The target is UPF0297 protein CD630_12830: MEKDLDYTMKFEGIPEDRMSVGDTIDFVYKALVEKGYNPINQIIGYLLSGDSSYITSHKNARAIIKKFERDEILEEVITHYLNRK

The starting binder is an antibody Fv: VH: EVQLVESGAEVKKPGSSVKVSCKASGDTSSSLLFSWVRQAPGQGLEWMGGIDSTFGIINYAQKFQGRVTITADESTSTAYMELSSLRSEDTAVYYCARIENTRLRSSSSATFMGVWGQGTTVTVSS VL: QSALTQPASVSGSLGQSVTISCTGSSSNIGIGNSVSWYQQHPGKAPNLMIYDTNRASGVSNRFSGSKSGNTASLTISGLQAEDEADYYCSSDEVLPDDVFGGGTKLTVL

The site spans helices and loops of the target. Heavy Asp52, Phe55 and Ile57 and light Val94 and Leu95 gather around target Tyr54, while light Asp92 and Glu93 form salt bridges with target Arg62 and Lys35, respectively. Numbering is sequential along each chain.

Each variant is made from the incumbent, the best design so far, and compared with it. However plausible, all structures and binding effects here are computed, not measured.

## Light S27N

Calculations indicate that light S27N is roughly neutral toward complex formation. In CDR-L1, Ser27 hydrogen-bonds to target His58 and, through its backbone, to target Ser57. Asn27 only grazes target Lys35 and His58, and two light-chain links to target Arg62 disappear. New packing, including light Ile31 against target Ser57, may compensate. The incumbent stays.

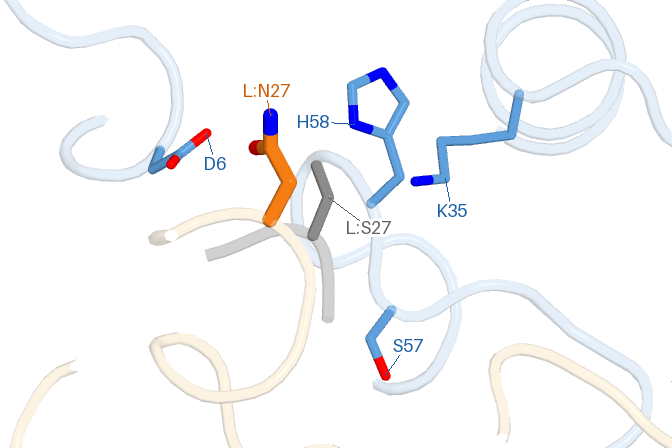
Light S27N near target Lys35, Ser57 and His58, with the old side chain gray, the new one orange and target residues blue. Here and below, any dashes link polar atoms that lie close in one sampled model; the text follows the consensus of the predictions, so the two can differ.

## Heavy R103K/light I31D

The prediction for heavy R103K/light I31D is that binding is essentially flat. In CDR-H3, Arg103 hydrogen-bonds to the backbone of target Gly50, whereas Lys103 finds no lasting partner. Light position 31 makes no stable contact as either Ile or Asp. The arginine's bond seems dispensable, but the pair is not adopted.

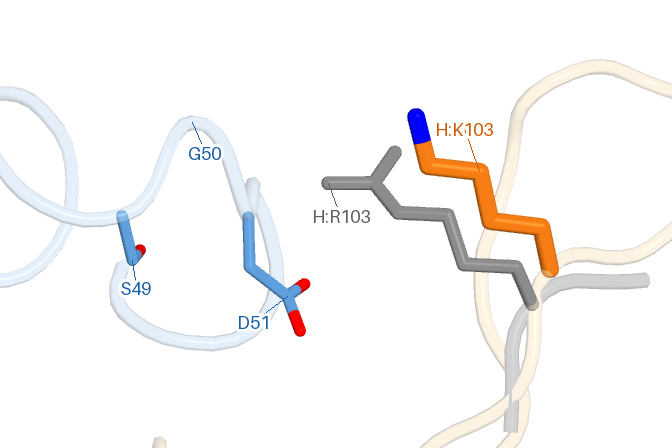
Heavy R103K beside target Ser49, Gly50 and Asp51.

## Heavy R103K/S109Y

Modeled here is heavy R103K/S109Y, and it appears to enhance binding. Lys103 again gives up the bond to target Gly50. Heavy Ser109 only brushes target Asp51 and Ser53, but the larger Tyr109 rests against Asp51, and heavy Phe55 gains contact with target Gly45. The added aromatic surface is a plausible cause, although S109Y is never tested alone. Both mutations enter the incumbent.

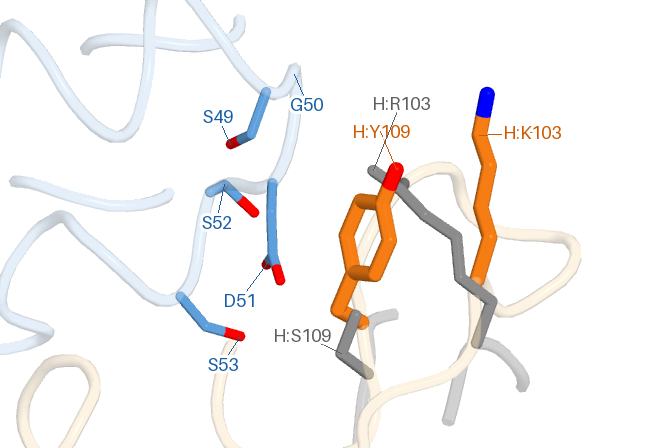
Heavy R103K/S109Y with target residues Ser49 through Ser53.

## Heavy I57H/T111S

Judged against the incumbent, heavy I57H/T111S confers greatly diminished predicted binding. In CDR-H2, Ile57 lies against target Asn41 and Tyr54, while Thr111 in CDR-H3 scarcely reaches target Ser53. The variant cannot be placed reliably on the target, so its contacts are unknown. A polar ring may fit poorly where isoleucine packs, but the two mutations cannot be separated, and neither is kept.

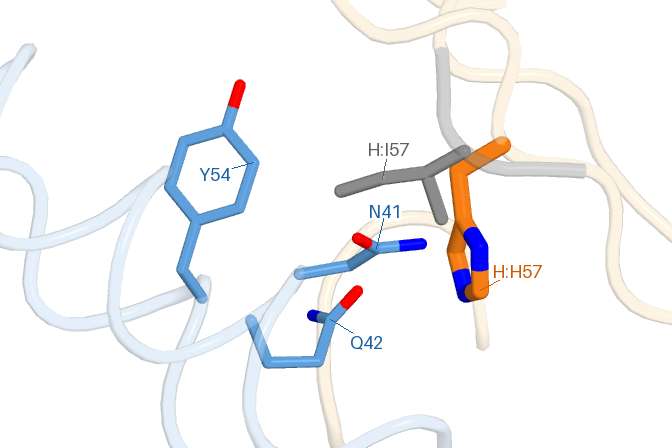
Heavy I57H with target Asn41, Gln42 and Tyr54.

## Heavy I57A

Heavy I57A leaves the binder's modeled hold on the target looser. Ala57 no longer reaches target Tyr54 and only skims Asn41 and Gln42. Contacts shift elsewhere too: heavy Gly56 gains a backbone hydrogen bond to target Asn41, while light Glu93 loses its salt bridge. A methyl group probably cannot fill the space that isoleucine occupies. Ile57 stays.

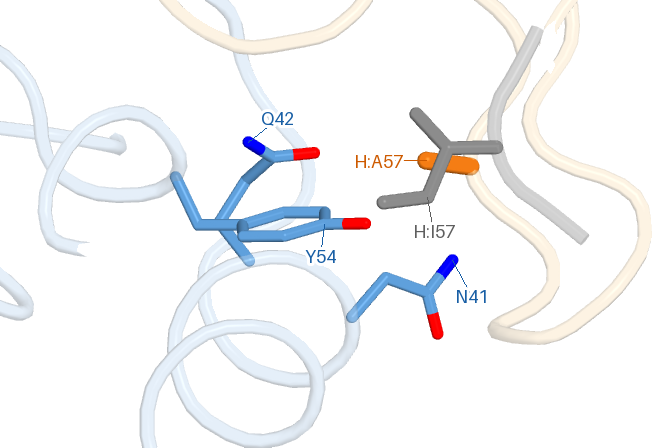
Heavy I57A with target Asn41, Gln42 and Tyr54.

## Heavy S107T

By calculation, heavy S107T neither favors nor disfavors the complex appreciably. Serine and threonine at this CDR-H3 position both make only glancing contact with target Lys66, so the extra methyl group seems to have little to pack against. The incumbent is unchanged.

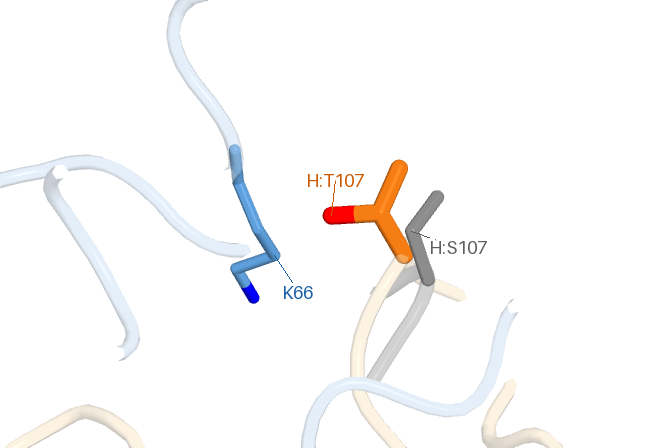
Heavy S107T near target Lys66.

## Heavy I57S

For heavy I57S, predicted binding is down. No dependable model of the complex emerges to show what replaces the packing of Ile57 against target Asn41 and Tyr54. Serine is small and polar, and together with alanine it suggests that this position needs nonpolar bulk. The variant is set aside.

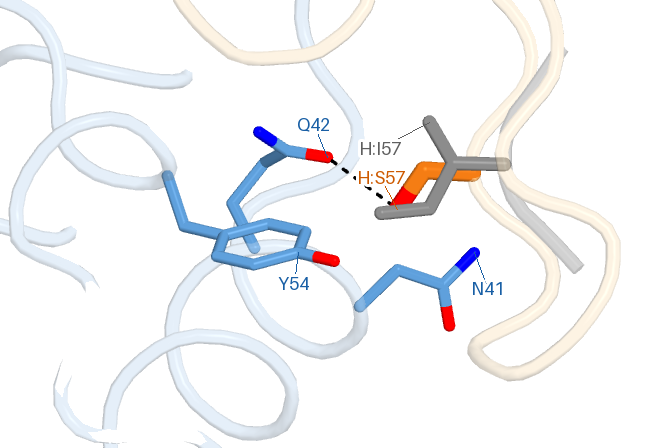
Heavy I57S with target Asn41, Gln42 and Tyr54.

## Heavy N101S

When heavy N101S is modeled, it appears to strengthen binding. This CDR-H3 residue hydrogen-bonds to target Asp51 both before and after, so the contacts alone do not explain the gain. A compact hydroxyl may simply meet the carboxylate with less strain than the longer amide. Ser101 joins the incumbent.

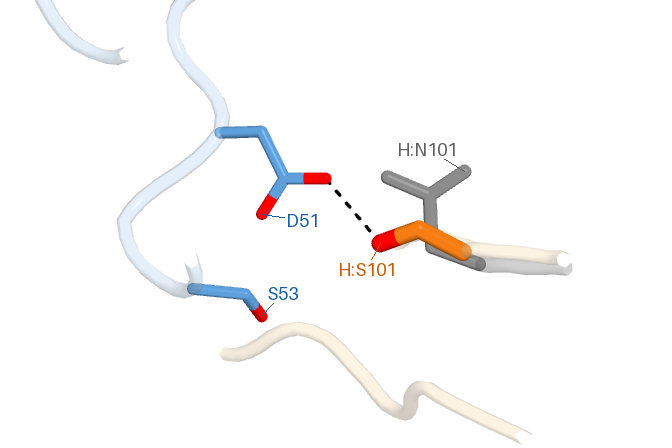
Heavy N101S beside target Asp51 and Ser53.

## Heavy S101Y

Relative to the incumbent, heavy S101Y confers weaker computed binding. Tyr101 leans on target Asp51 but lacks the hydrogen bond that serine makes. The light chain gains some contacts and loses others, including the salt bridge to target Lys35. Since both asparagine and serine bond to Asp51, the likely preference is for a short, well-placed donor. Ser101 is retained.

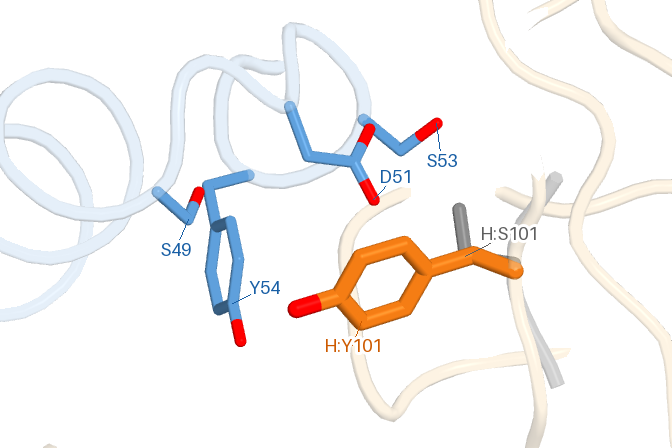
Heavy S101Y among target Ser49, Asp51, Ser53 and Tyr54.

## Light L95D

Light L95D leaves the predicted grip on the target far looser. In CDR-L3, Leu95 nestles against target Ser53 and Tyr54, while its backbone hydrogen-bonds to target Gln42 and Ser53. The variant yields no trustworthy bound arrangement. Aspartate presumably removes nonpolar packing and brings a charge to a place where shedding water is costly. Leu95 stays.

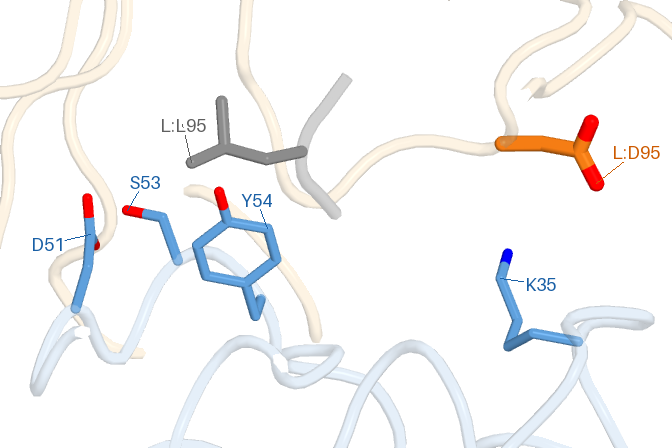
Light L95D, laid onto the earlier design's pose, with target Lys35, Asp51, Ser53 and Tyr54.

## Heavy D52S/S108T

Calculations find heavy D52S/S108T about neutral toward complex formation. Heavy Ser52 preserves both the hydrogen bond and the packing that aspartate makes with target Tyr54, suggesting that the charge is unnecessary. Heavy position 108 remains at the fringe of target Lys66. Elsewhere, contacts with target Gln42 and His58 are gained and one with Gly45 is lost. Neither mutation is carried forward.

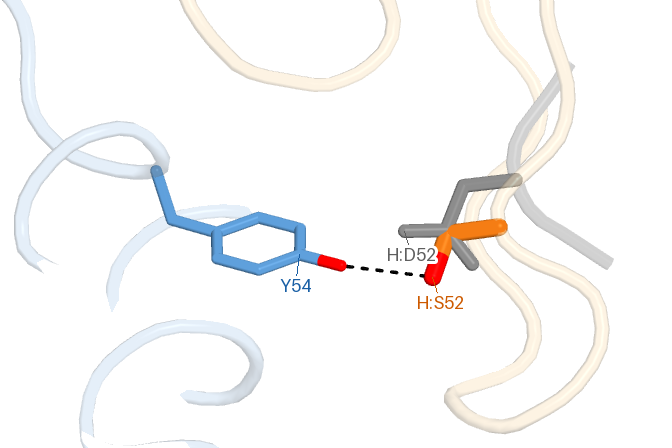
Heavy D52S beside target Tyr54.

## Heavy S107A

The forecast for heavy S107A is that binding stays about level. In the incumbent, Ser107 lightly brushes target Ser52 and Lys66, and alanine brushes only the latter. Light Asp97 also settles against target Tyr37, without evident benefit. As with threonine, heavy position 107 seems too peripheral to matter much, and serine remains.

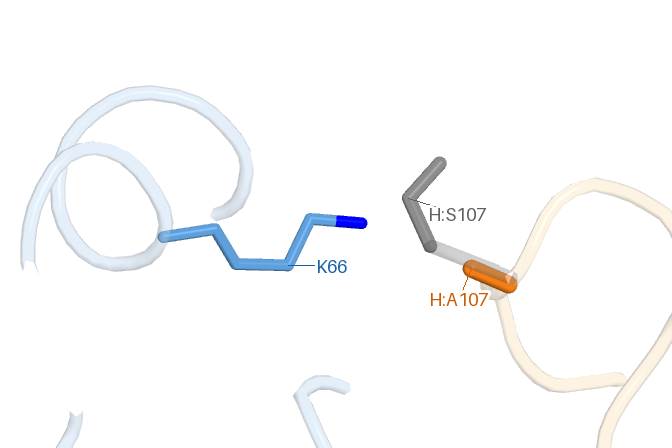
Heavy S107A near target Lys66.

## Light D97V

In the model, light D97V appears to leave binding largely unaffected. Aspartate and valine at this CDR-L3 position each make only marginal contact with target Tyr37, which may be why exchanging a charge for a nonpolar group matters so little. The incumbent stands.

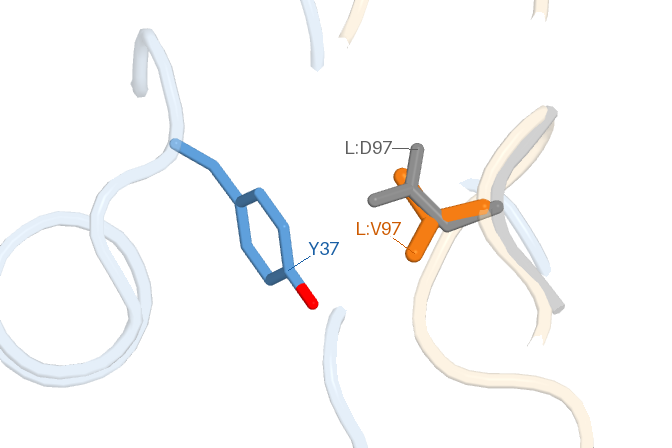
Light D97V near target Tyr37.

## Light D92N

Compared with the incumbent, light D92N confers no clear change in predicted binding. The CDR-L3 salt bridge to target Arg62 disappears, leaving Asn92 in faint contact with target Ser53 and Arg62, and light Val94 loses its packing against target Ile55. A salt bridge can cost as much in desolvation as it returns in attraction, and this one seems to add little. The mutation is not adopted.

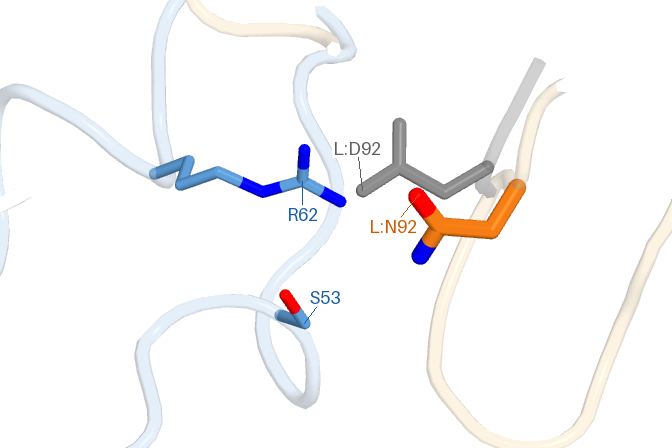
Light D92N with target Ser53 and Arg62.

## Light D92S

Light D92S leaves the computed hold on the target much tighter. Ser92 also gives up the salt bridge and hardly touches target Arg62. Heavy Gly56 gains a backbone hydrogen bond to target Asn41, and heavy Asn59 and light Ile31 pack against target Tyr37 and Ser57, respectively. The salt bridge to target Lys35 and the packing against target Ile55 are lost.

Because asparagine removes the charge without benefit, serine's smaller size may be what helps, perhaps by letting the loops settle. The same new contacts also appear with heavy I57A, however, so they do not explain the gain by themselves. This variant becomes the incumbent.

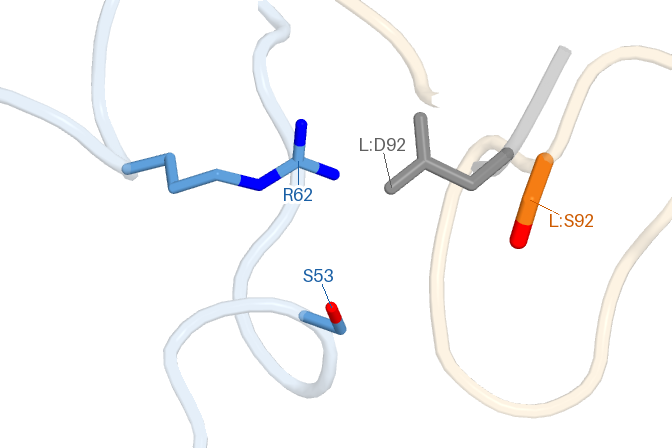
Light D92S with target Ser53 and Arg62.

## What the target favors

The best design carries heavy N101S/R103K/S109Y and light D92S, and is predicted to bind far better than the start: VH: EVQLVESGAEVKKPGSSVKVSCKASGDTSSSLLFSWVRQAPGQGLEWMGGIDSTFGIINYAQKFQGRVTITADESTSTAYMELSSLRSEDTAVYYCARIESTKLRSSSYATFMGVWGQGTTVTVSS VL: QSALTQPASVSGSLGQSVTISCTGSSSNIGIGNSVSWYQQHPGKAPNLMIYDTNRASGVSNRFSGSKSGNTASLTISGLQAEDEADYYCSSSEVLPDDVFGGGTKLTVL

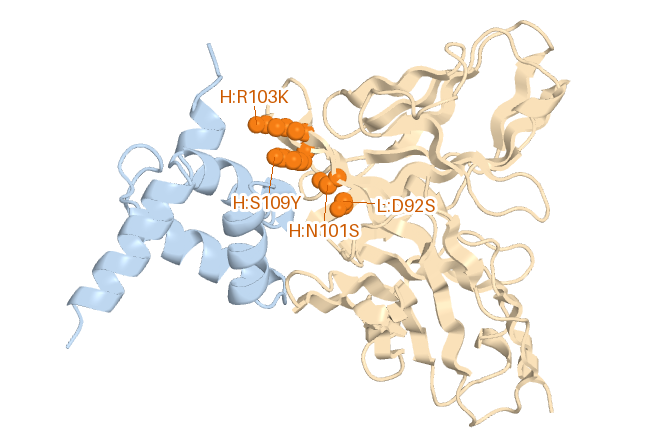
The final complex, with the target pale blue, the binder pale orange and side chains that differ from the start as orange spheres.

The predictions favor a nonpolar core around target Tyr54, supplied by heavy Phe55 and Ile57 and light Val94 and Leu95. The case for a bulky aliphatic side chain is clearest at heavy 57 and light 95. Polar contacts border this core, with light Asn33 hydrogen-bonding to target Ser57 and Arg62, and light Glu93 to target Thr56.

Near target Gly50 and Asp51, the models favor a small hydrogen-bond donor at heavy 101. They also accommodate a tyrosine at heavy 109, introduced together with Lys103, which in the final complex packs against both target residues and bonds to the Gly50 backbone. At light 92, facing target Arg62, they prefer serine to either aspartate or asparagine. Heavy 107 and light 27 and 97 tolerate the substitutions tried.

The predictions argue against shrinking heavy 57, placing a large ring at heavy 101, putting an acid at light 95, or keeping a salt bridge merely because its charges match.